The target is a proteinase inhibitor propeptide from Sphaerosporella brunnea.

Target sequence: MKFPTLALALLAAAPSALATEKLYIVTFSNETPNSEVVAARDHLARNGCKITHEYTLIKGFAATCPEATMADYQVSAQSNKYKPTVEEDQVVTIWNGGSS

Starting binder sequence: SNNLFKKKGVNKEDFMRDLKEAARRVFESNGLPQLTSEMERLMERYDNLDGEESIRRLIDEFAEKTGLKSIAVKAELLDAMLQVIDYYENQ

All structures and effects described here are predictions from a model, and none has been checked by experiment.

Trial 1 makes the substitution E76L in the binder's fifth helix, where the glutamate rests against the target's H53. The change is predicted to diminish binding sharply, and the model can no longer place the binder with confidence. An acidic side chain may suit the polar, potentially charged histidine in a way leucine cannot. The starting sequence remains the working design.

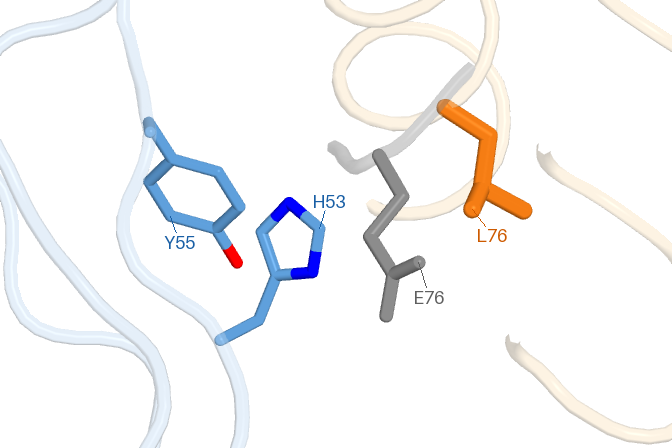
E76L laid onto the earlier design's pose near target H53 and Y55, with the old side chain gray, the new one orange and target residues blue. The close-ups each come from a single predicted structure, whose polar contacts are dashed; the text counts only contacts that most of the models share.

Trial 2 tests I71V. This binder isoleucine lies against the target's strand residues I25 and E87, and its backbone hydrogen-bonds to target D89. The modelled interaction gets stronger, and I71V enters the working design. Valine keeps these contacts, while binder L35 gains one with target I94. Being a methyl group smaller may let it seat the helix more comfortably.

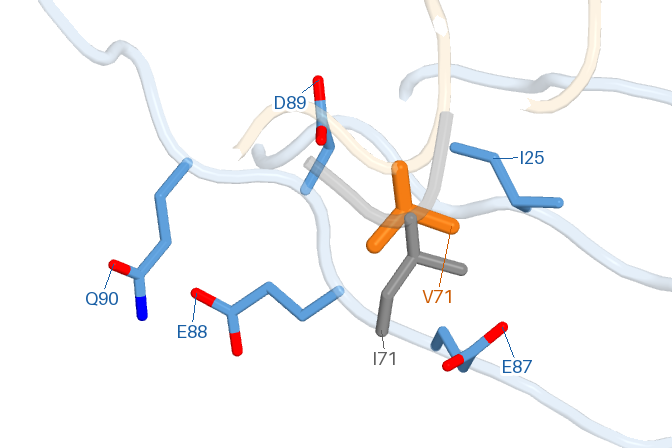
I71V with target I25, E87, E88, D89 and Q90.

Trial 3 is D79V. The binder's aspartate touches target Y55, T56 and I58 and hydrogen-bonds to the loop backbone at T56, L57 and I58. The calculation strongly disfavors the substitution, which is dropped. No reliable pose emerges, probably because a carboxylate can accept hydrogen bonds from successive backbone NH groups, whereas valine would cover them and leave them without a partner.

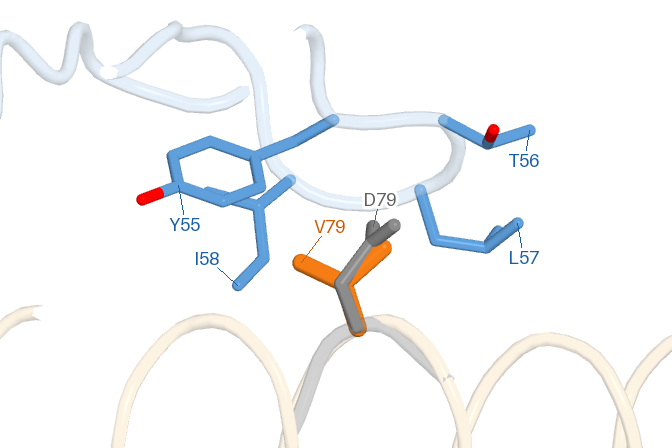
D79V laid onto the earlier design's pose, with target Y55, T56, L57 and I58.

Trial 4 combines L82I+Q83T. Both original binder residues contact target L57, and Q83 also touches and hydrogen-bonds to target T56. The pair is predicted to weaken binding and is not kept. I82 still meets L57, but the shorter T83 scarcely reaches either target residue and loses the hydrogen bond. Binder L35 and V71 also part from target I94 and E87, respectively. Thinner packing could explain the result, though neither substitution can be blamed alone.

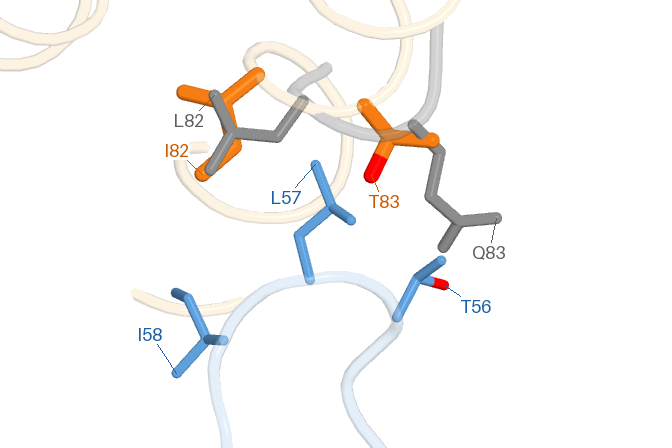
L82I+Q83T with target T56, L57 and I58.

Trial 5 pairs L78D+D86E, at binder positions that contact target I58 and L57, respectively. The modelled interaction gets much weaker, so the working design stays as it is. The binder has no dependable placement. Putting a charge against the hydrophobic I58 seems more disruptive than lengthening an existing acid, but this trial does not separate the two.

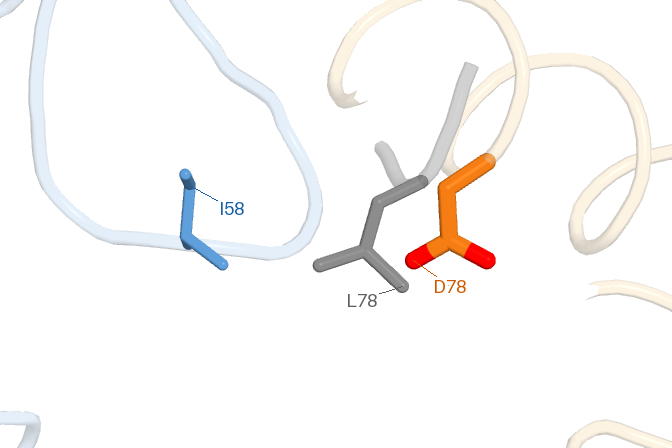
L78D beside target I58.

Trial 6 tries L32F+D86E. L32, in a binder loop, only grazes target I94, while D86 lies against target L57. This combination is disfavored by the calculation and set aside. F32 makes fuller contact with target V92 and I94, and E86 stays on L57, so the contacts do not explain the decline. Because D86E is compatible with a defined pose here, L78D is the likelier cause of the previous trial's lost pose.

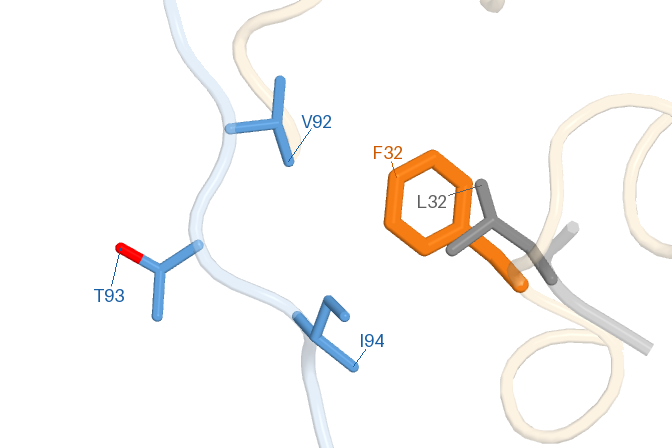
L32F with target V92, T93 and I94.

Trial 7 introduces V71Y, replacing the binder valine that sits on target I25 and E87 and bonds through its backbone to D89. Binding is predicted to weaken greatly, and valine stays. Tyrosine keeps the backbone bond and lies against E87 and D89, but it leaves I25, and binder L35 loses target I94. The ring is probably too bulky to settle where valine does.

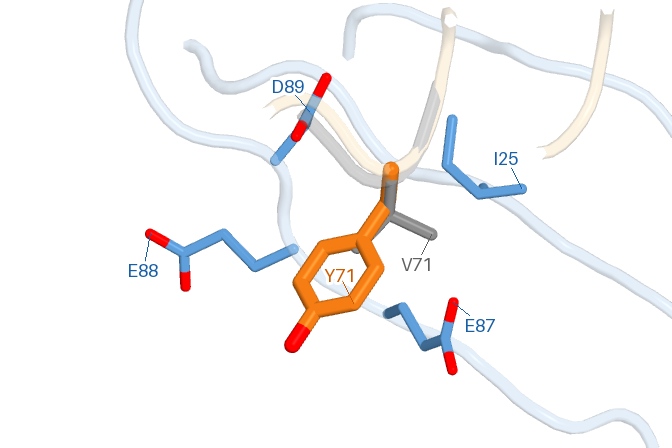
V71Y with target I25, E87, E88 and D89.

Trial 8 makes S70R in the loop just before the binder's fifth helix, where serine hydrogen-bonds to target D89. The calculation heavily disfavors it, and it is discarded. Although arginine might seem a natural partner for aspartate, the model finds no convincing pose. The site may need a short hydrogen-bonding group close to the backbone more than a complementary charge.

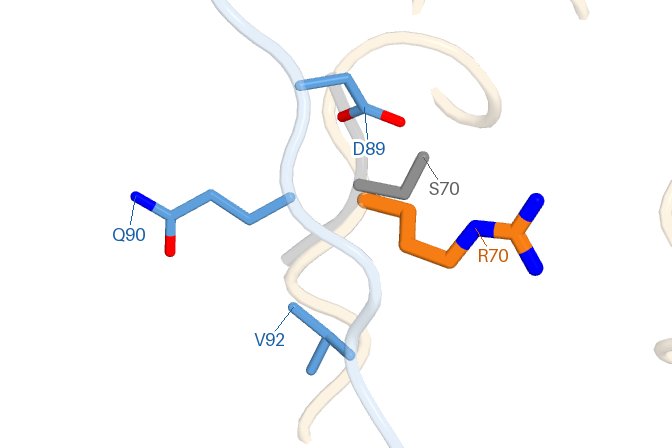
S70R laid onto the earlier design's pose, with target D89, Q90 and V92.

Trial 9 joins A75V+Q83V. Binder A75 touches target Y55, and Q83 contacts target T56 and L57, with a hydrogen bond to T56. Together they are predicted to boost binding, and both pass into the working design. V75 rests on Y55, and V83 keeps contact with T56 and L57 without the hydrogen bond. Binder L35 loses target I94, and L82 eases away from L57. Added nonpolar surface against the target loop plausibly outweighs these losses, although each valine's share is unknown.

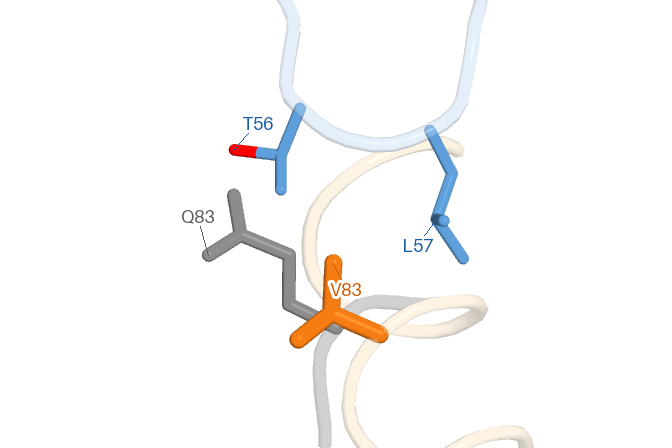
Q83V with target T56 and L57.

Trial 10 tests V71Q. In the current working design, this valine contacts target I25 and retains its backbone bond to D89. Predicted binding is essentially unchanged, so valine is retained. Glutamine preserves both interactions, which suggests that a flexible polar chain can fit here and that shape matters more than strict hydrophobicity.

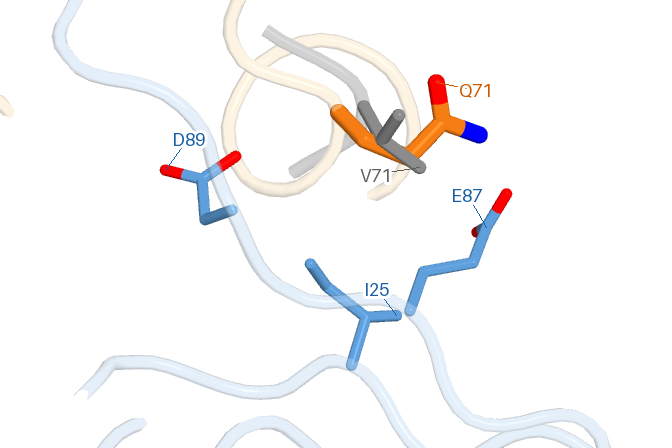
V71Q with target I25, E87 and D89.

Trial 11 is A72G. The binder alanine now touches target I25, and its backbone hydrogen-bonds to D89. The calculation favors the substitution, and it joins the working design. Glycine gives up the I25 contact but keeps the hydrogen bond, and binder V75 now also reaches target I58. Glycine usually costs a helix some stability, but removing the methyl group may let this one settle closer to the target.

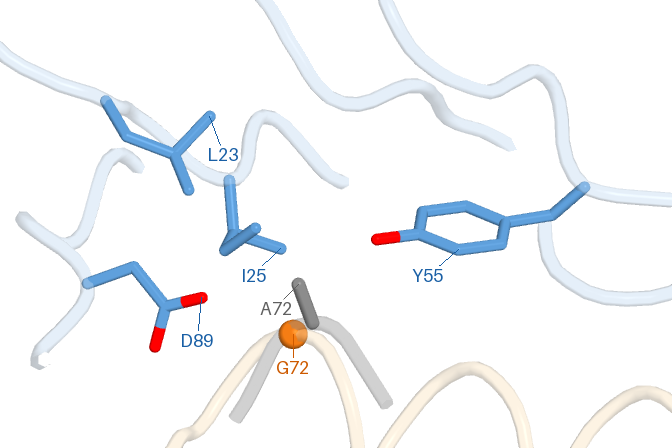
A72G with target L23, I25, Y55 and D89.

Trial 12 makes E76F at the binder glutamate that lies against target H53. The modelled interaction becomes far weaker, and glutamate stays. Phenylalanine still touches H53, so contact alone does not account for the drop. With leucine also strongly disfavored here, the likely inference is that the site prefers a polar or acidic side chain.

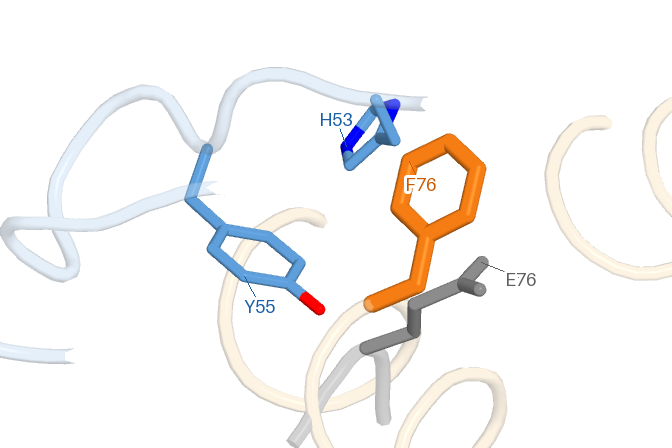
E76F with target H53 and Y55.

Trial 13 tries D79G, removing the binder side chain that touches target Y55, T56 and I58 and hydrogen-bonds to the backbone from T56 to I58. A steep loss of binding is predicted, and the substitution is rejected. As with valine, the pose becomes uncertain. Glycine adds no bulk, so the missing carboxylate is the simplest explanation for both results.

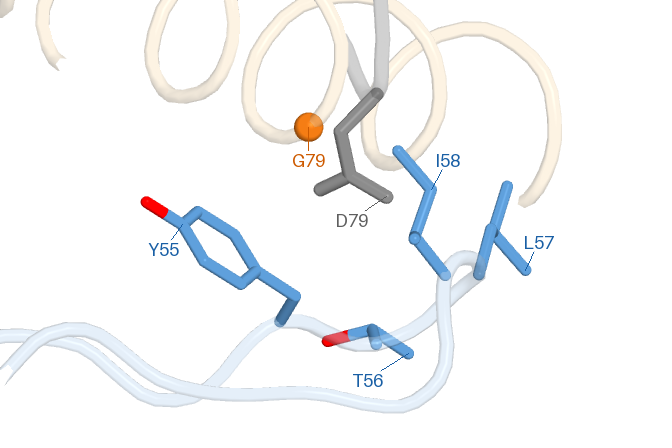
D79G laid onto the earlier design's pose, with target Y55, T56, L57 and I58.

Trial 14 tests V83I, where the binder valine meets target T56 and L57. The modelled interaction holds about steady, and the working design keeps valine. Isoleucine touches the same residues, so its extra methyl group appears to be tolerated without adding anything useful.

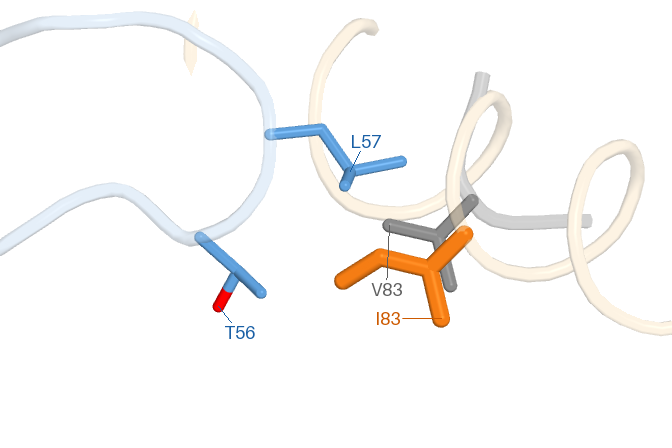
V83I with target T56 and L57.

Trial 15 introduces L82N at a binder leucine that by now only brushes target L57. The change is predicted to diminish binding markedly and is not adopted. Asparagine is just as marginal against L57, but binder V71 loses target I25 and V75 loses target I58. These distant effects suggest that leucine supports the helix or its position in the binder's fold, a role poorly suited to a polar residue with low helical propensity.

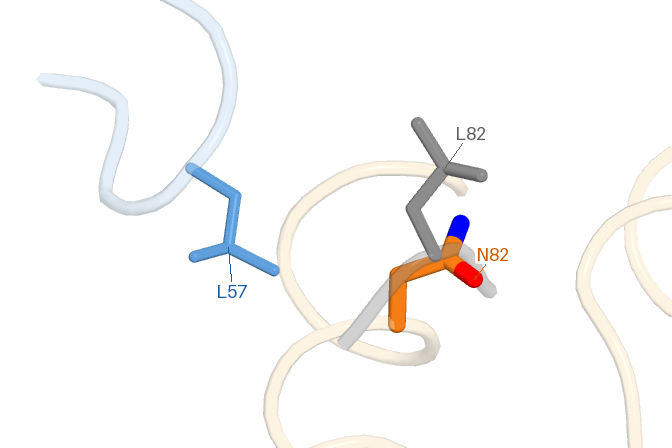
L82N beside target L57.

Trial 16 makes S70K, replacing the binder serine that hydrogen-bonds to target D89. It is predicted to weaken binding, and serine is kept. Lysine skims the target from D89 to T93 without forming that bond. As with arginine, a long positive side chain seems unable to reproduce serine's close-range interaction.

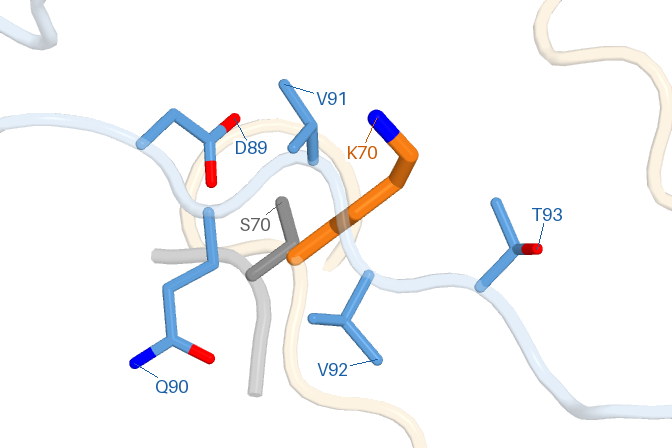
S70K with target D89, Q90, V91, V92 and T93.

The best design overall carries I71V+A72G+A75V+Q83V. It is predicted to bind much more strongly than the starting design, and its interface is modelled with confidence.

Final binder sequence: SNNLFKKKGVNKEDFMRDLKEAARRVFESNGLPQLTSEMERLMERYDNLDGEESIRRLIDEFAEKTGLKSVGVKVELLDAMLVVIDYYENQ

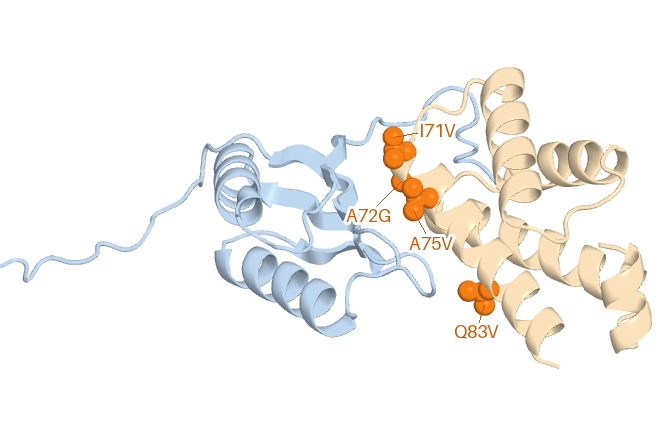
The whole final complex, with the target pale blue, the binder pale orange and side chains that differ from the start shown as orange spheres.

For this target, the predictions favor a helix held by hydrogen bonds at two sites. Binder D79 engages the backbone of the target's T56–I58 loop, while S70 and the backbone of residues 71 and 72 engage target D89. Aspartate at 79 and serine at 70 are preferred over every replacement tried, as is glutamate at 76 beside target H53.

Around these anchors, the calculation favors compact side chains. Valine at binder position 71 suits target I25 and E87, with glutamine about equivalent, and glycine is preferred to alanine at 72. Valines at 75 and 83 are favored as a pair, the first against target Y55 and I58 and the second against T56 and L57, where isoleucine serves equally well. Leucine is worth keeping at 78, against target I58, and at 82, despite its slight direct contact. Binder D86 and L32 complete the interface at target L57 and V92, and enlarging them together is disfavored.

The predictions argue against losing the carboxylate at 79, long basic residues at 70, a bulky ring at 71, large hydrophobic residues at 76, asparagine at 82 and, probably, an acid at 78.